A binder for this site on an archaeal dCTP deaminase faces a mixed chemical problem. The surface combines a strand edge, whose backbone offers hydrogen bonds, with hydrophobic side chains set among charged and polar ones. Covering the greasy parts can pay, but any polar group buried along the way needs a partner to replace the water it loses.

Target sequence: MLDSLRTGEIKLEPSDLSSCLNPAGYDLRCSKTVVLKPKQYELVATLETVELGLNVAAFLHIRSSLAREGVIGSFAVVDPGFRGQLTLNIHNVSEKEITLKEGERIVQIVFHSLGSAAKKGYNGSYQNSKGIVSSRRNKQ

Starting design, a 68-residue minibinder: GRTFRFNFSPGNEELMSLAFSVAADIIKKHPNLSEEKADEIVEKAFEGAEQGYSYEEIEEMLEKFLAQ

All structures and outcomes here were computed rather than measured, with each replacement's effect inferred from the predicted interface. Each design was built on the current lead, initially the starting design, and compared with it.

## Design 1: E13L+I27A

In the binder's first helix, E13 hydrogen-bonded to target H112 and the S113 backbone, while I27 packed against target L17 and S18. This variant was predicted to bind worse. It had no reliable pose, so any explanation is an inference: leucine cannot make glutamate's hydrogen bonds, and alanine covers less surface than isoleucine.

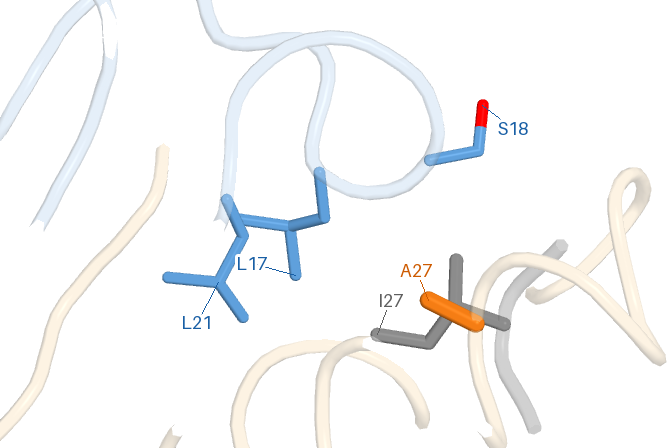
I27A beside target L17, S18 and L21, with the old side chain gray, the new one orange and target residues blue. The close-ups each come from a single predicted structure, whose polar contacts are dashed; the description keeps to bonds found in a majority of the models.

## Design 2: R2P+N7K

Binder R2, in the opening loop, made a backbone hydrogen bond with target S15. N7, on the binder's strand, touched target R6, G8 and E9 and hydrogen-bonded to the E9 backbone. Predicted binding was stronger, and this design became the current lead.

P2 kept the backbone bond, and K7 lay against target G8 and E9. Binder F6 gained contact with target F111, and binder F8 with H112 and S113, although binder F4 left I10. Proline may have stiffened the loop, or lysine suited the nearby acid, but neither was tested alone.

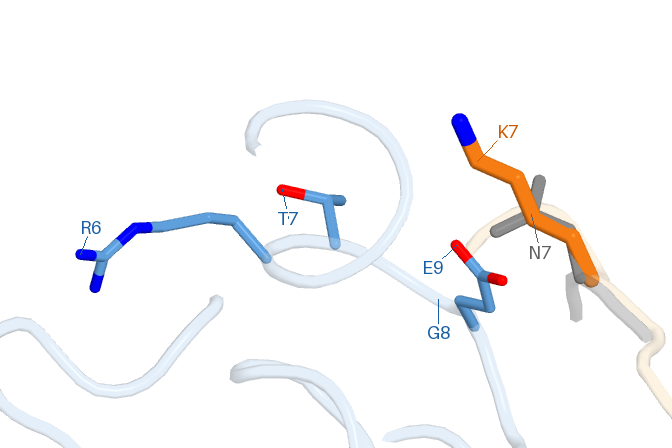
N7K beside target R6, T7, G8 and E9.

## Design 3: G11Y+E13F

Binder G11, in the loop after the strand, grazed target S113, and binder E13 hydrogen-bonded to target H112. Adding these replacements was expected to weaken binding greatly. No dependable pose emerged. The rings may have crowded this corner, and phenylalanine offered the histidine no comparable hydrogen bond.

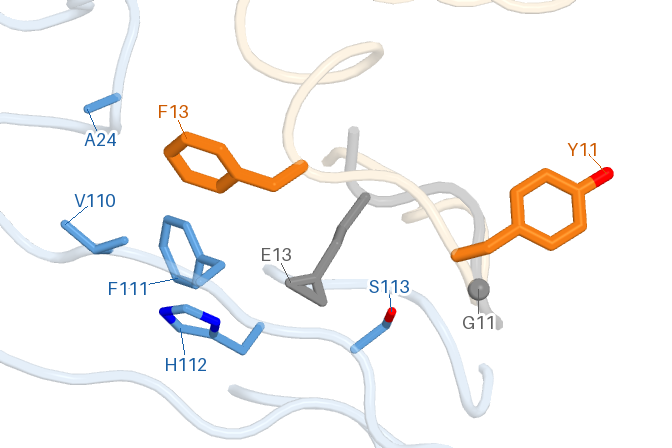
E13F and G11Y near target A24, V110, F111, H112 and S113.

## Design 4: R5E+E13D+F20Y

On the binder's strand, R5 formed a salt bridge with target E9 and lay against K11. In the first helix, E13 bonded to target H112, and F20 packed on target L21, P23 and G25. The prediction was a large loss of affinity, and the binder could not be placed with confidence. Each change had a plausible cost: a reversed charge facing target E9, a shorter acid, and a hydroxyl on a largely nonpolar patch.

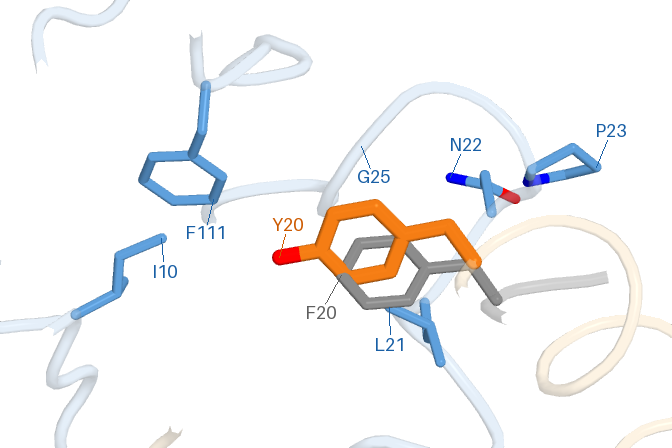
F20Y among target I10, L21, N22, P23, G25 and F111.

## Design 5: F6E+F20Y

Binder F6 paired its backbone with target I10 and packed against I10 and F111, while binder F20 covered target L21, P23 and G25. This variant was modelled as binding far worse, again without a trustworthy pose. Burying a carboxylate against hydrophobic residues is costly, but the tyrosine may also have contributed.

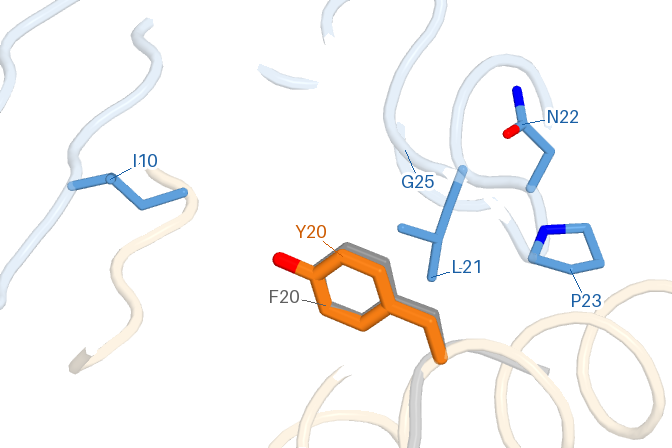
F20Y beside target I10, L21, N22, P23 and G25.

## Design 6: F6M+F20L+E35T

Binder F6 and F20 occupied the patches just described. E35, in the binder's second helix, hydrogen-bonded to target S15 and the L17 backbone, despite lying near acidic D16. Computed binding was weaker than in the current lead.

M6 preserved the phenylalanine's contacts, but L20 only brushed its patch and T35 made no lasting contact. Insufficient reach at those two positions seemed the likelier cause.

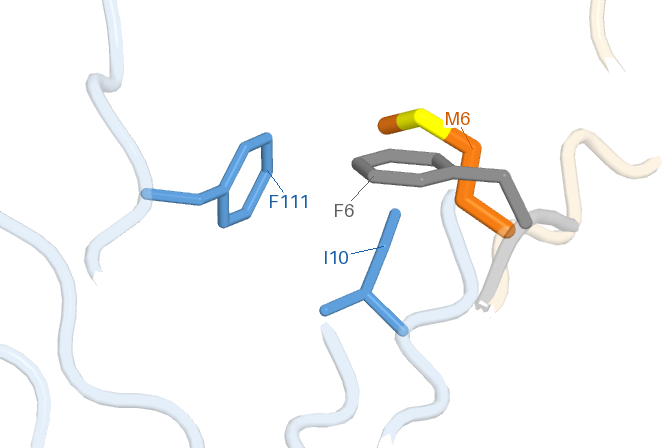
F6M against target I10 and F111.

## Design 7: D39I

Binder D39, in the second helix, scarcely reached target L17. Introducing isoleucine was predicted to make binding much tighter, and this design became the current lead.

I39 packed on target L17, and binder E35 settled against S15 and L17, although binder T3 and F4 lost some contacts. As the only change, D39I earned the credit. It probably helped by giving the target's leucine a hydrophobic partner in place of a charge that prefers water.

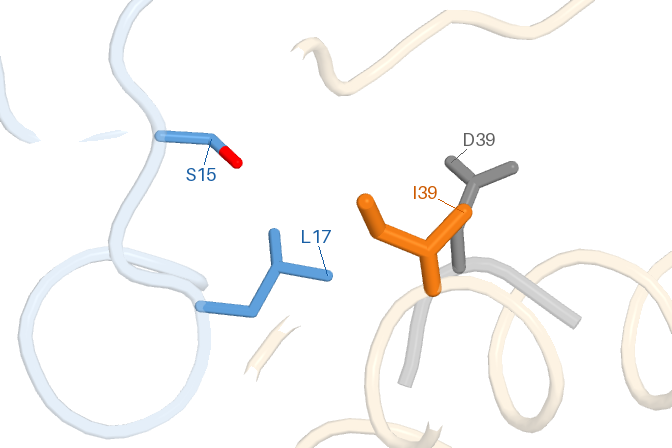
D39I beside target S15 and L17.

## Design 8: R5M+E35K+I39S

Binder R5 formed the salt bridge with target E9, binder E35 bonded to target S15 and L17, and binder I39 packed on L17. Predicted affinity fell sharply.

All three new side chains made only glancing contact. Methionine lacked arginine's charge, and serine lacked isoleucine's nonpolar bulk. Lysine might seem suited to target D16, but it formed no salt bridge and could not accept hydrogen bonds as glutamate does.

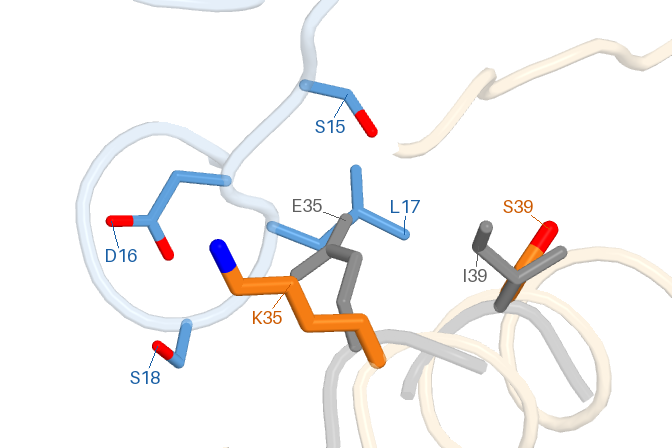
E35K and I39S near target S15, D16, L17 and S18.

## Design 9: S9A+P10A+A38R

In the binder's loop, S9 grazed target S113, and P10 grazed N55 and S113. Binder A38, in the second helix, packed on target L17. This variant was predicted to bind better and became the current lead.

R38 formed a salt bridge with target D16 while packing on L17 and S18, and binder E13 gained a hydrogen bond to S113. Both alanines stayed peripheral. Arginine's pairing of a charged tip with a greasy stem offered a likely explanation, though its effect was not isolated.

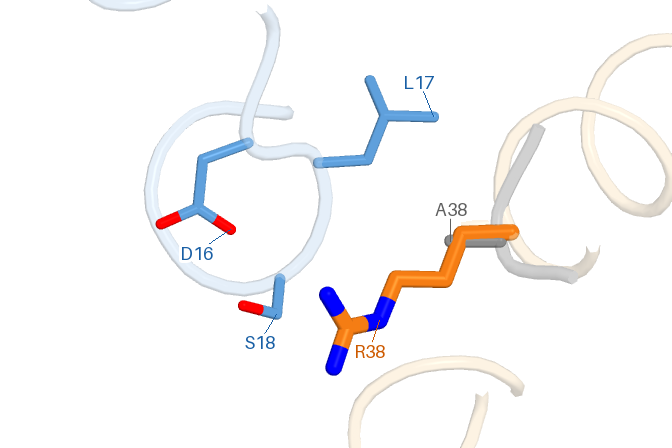
A38R beside target D16, L17 and S18.

## Design 10: F20D+R38A

Binder F20 covered target L21, P23 and G25, and binder R38 paired with target D16. Modelled binding was far weaker than in the current lead, and no credible pose remained. Earlier leads had docked with alanine at 38, which cast suspicion on the aspartate facing a hydrophobic patch, although losing the salt bridge probably added to the cost.

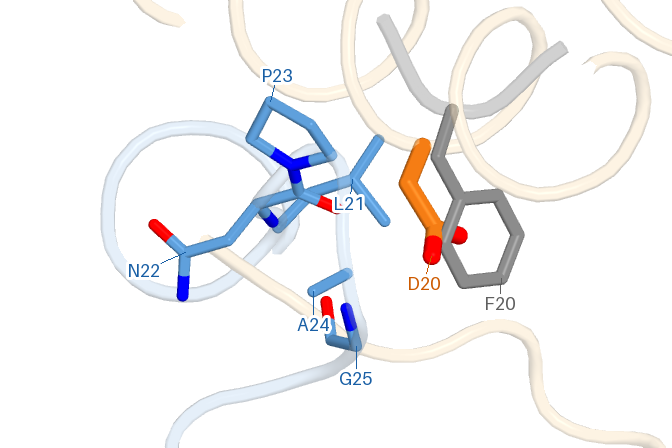
F20D, laid onto the earlier design's pose, near target L21, N22, P23, A24 and G25.

## Design 11: I27G+E35D

Binder I27 packed on target L17 and S18, and binder E35 bonded to S15 and the L17 backbone. These replacements were expected to make binding much weaker.

G27 lost contact, and glycine may also have loosened the helix. D35 lost the hydrogen bonds yet stayed near target D16, apparently keeping the repulsion without its compensation. Binder F6 and F8 also left target F111.

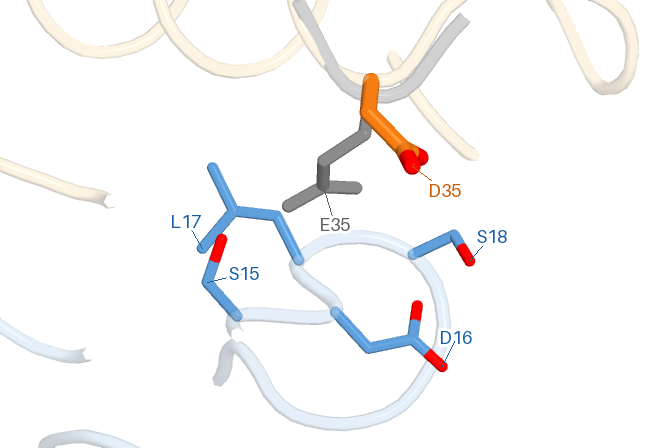
E35D beside target S15, D16, L17 and S18.

## Design 12: A24S+I41V

Binder A24, in the first helix, packed on target L21, while I41 in the second had no consistent target contact. The prediction was essentially unchanged affinity, and the current lead stayed. S24 still touched target L21 and V41 remained off the interface, suggesting that both modest changes were tolerated.

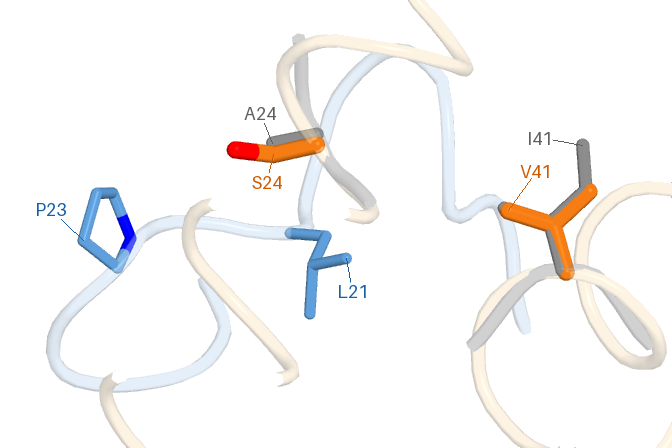
A24S and I41V, with target L21 and P23.

## Design 13: E35Q+E43V

Binder E35 hydrogen-bonded to target S15 and L17, whereas E43, in the same helix, made no persistent contact. This variant was computed to bind far worse and had no reliable pose. Glutamine keeps glutamate's length but is a weaker acceptor, so the carboxylate itself may have mattered. An indirect effect of valine, a poor helix former, could not be excluded.

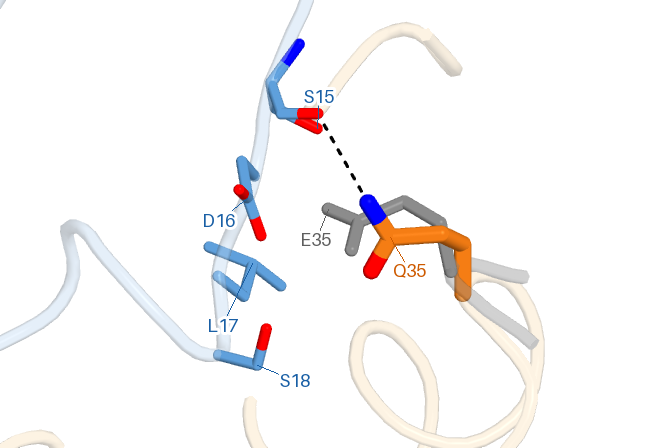
E35Q near target S15, D16, L17 and S18.

## Design 14: F4L+R5Y+E60A

On the binder's strand, F4 paired its backbone with target L12 and packed on L12 and L17, while R5 bridged to target E9. Binder E60, in the third helix, lay off the interface. Predicted binding was weaker than in the current lead.

L4 kept its contacts and A60 made none, but Y5 retained only target K11. The lost salt bridge was a plausible cause, alongside binder F8 slipping from target F111 and H112.

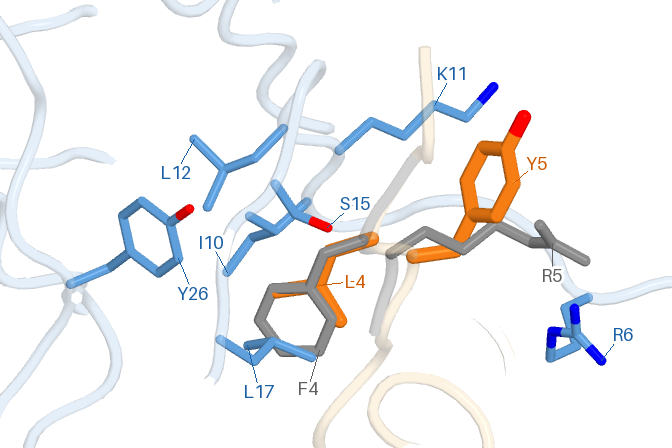
F4L and R5Y among target R6, I10, K11, L12, S15, L17 and Y26.

## Design 15: P2K+M16L

Binder P2 made a backbone bond with target S15, and binder M16, in the first helix, packed on target F111. Together, the replacements were expected to weaken binding.

K2 kept the backbone bond, but L16 hardly reached target F111, and binder F6 lost its packing on I10 and F111. Branched leucine may have fitted this cluster less well than flexible methionine, though losing proline's rigidity could also have counted.

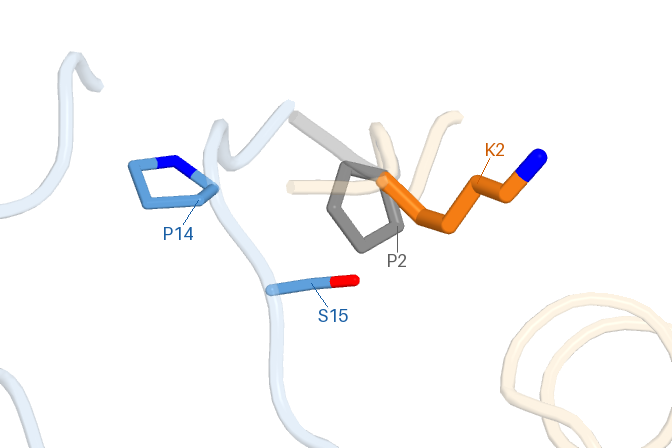
P2K beside target P14 and S15.

## Design 16: A10P+I39E

Binder A10 lightly touched target N55, S113 and L114, and binder I39 packed on target L17. Predicted affinity decreased.

P10 remained peripheral, while E39 only skimmed target L17, echoing the original aspartate. Binder F8 and E13 also lost contacts. An acid beside the leucine was the likelier problem, although proline may have shifted the loop.

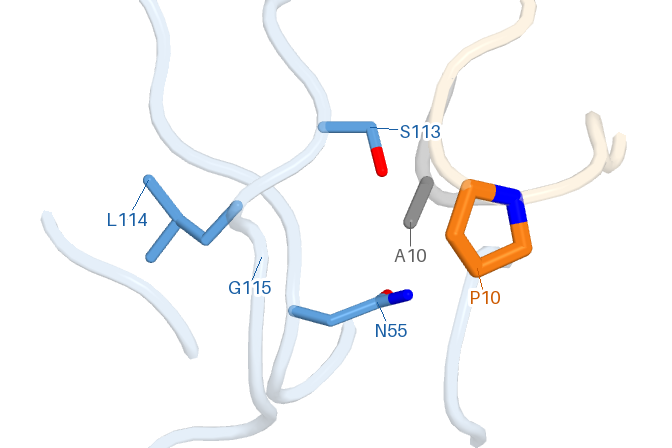
A10P near target N55, S113, L114 and G115.

## What the predictions favor

The best design overall was Design 9, carrying R2P+N7K+S9A+P10A+A38R+D39I. It had a confidently modelled interface and was predicted to bind far better than the starting design.

Final sequence: GPTFRFKFAAGNEELMSLAFSVAADIIKKHPNLSEEKRIEIVEKAFEGAEQGYSYEEIEEMLEKFLAQ

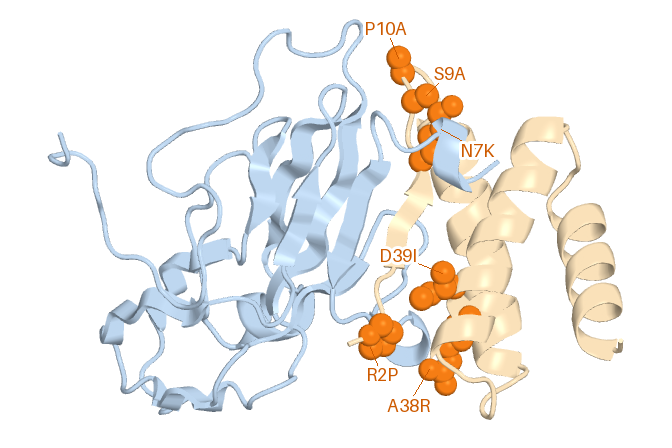
The final complex, with the target pale blue, the binder pale orange and side chains that differ from the start as orange spheres.

The predictions favored a binder strand paired with target I10 and L12, supported by hydrophobic side chains at binder positions 4, 6, 8 and 16. Phenylalanine at binder 20 suited the patch around target L21 and P23, and isoleucines at binder 27 and 39 covered target L17.

Around this packing, they favored arginine at binder 5 for target E9 and at binder 38 for target D16. Glutamate was preferred at binder 13, facing target H112 and S113, and at binder 35, reaching target S15 and the L17 backbone.

The predictions argued against acids on the hydrophobic patches, smaller side chains at binder 20, 27 or 39, and even conservative substitutes for those two glutamates. Only D39I was tested alone, so the other preferences rest on combined replacements and their modelled contacts.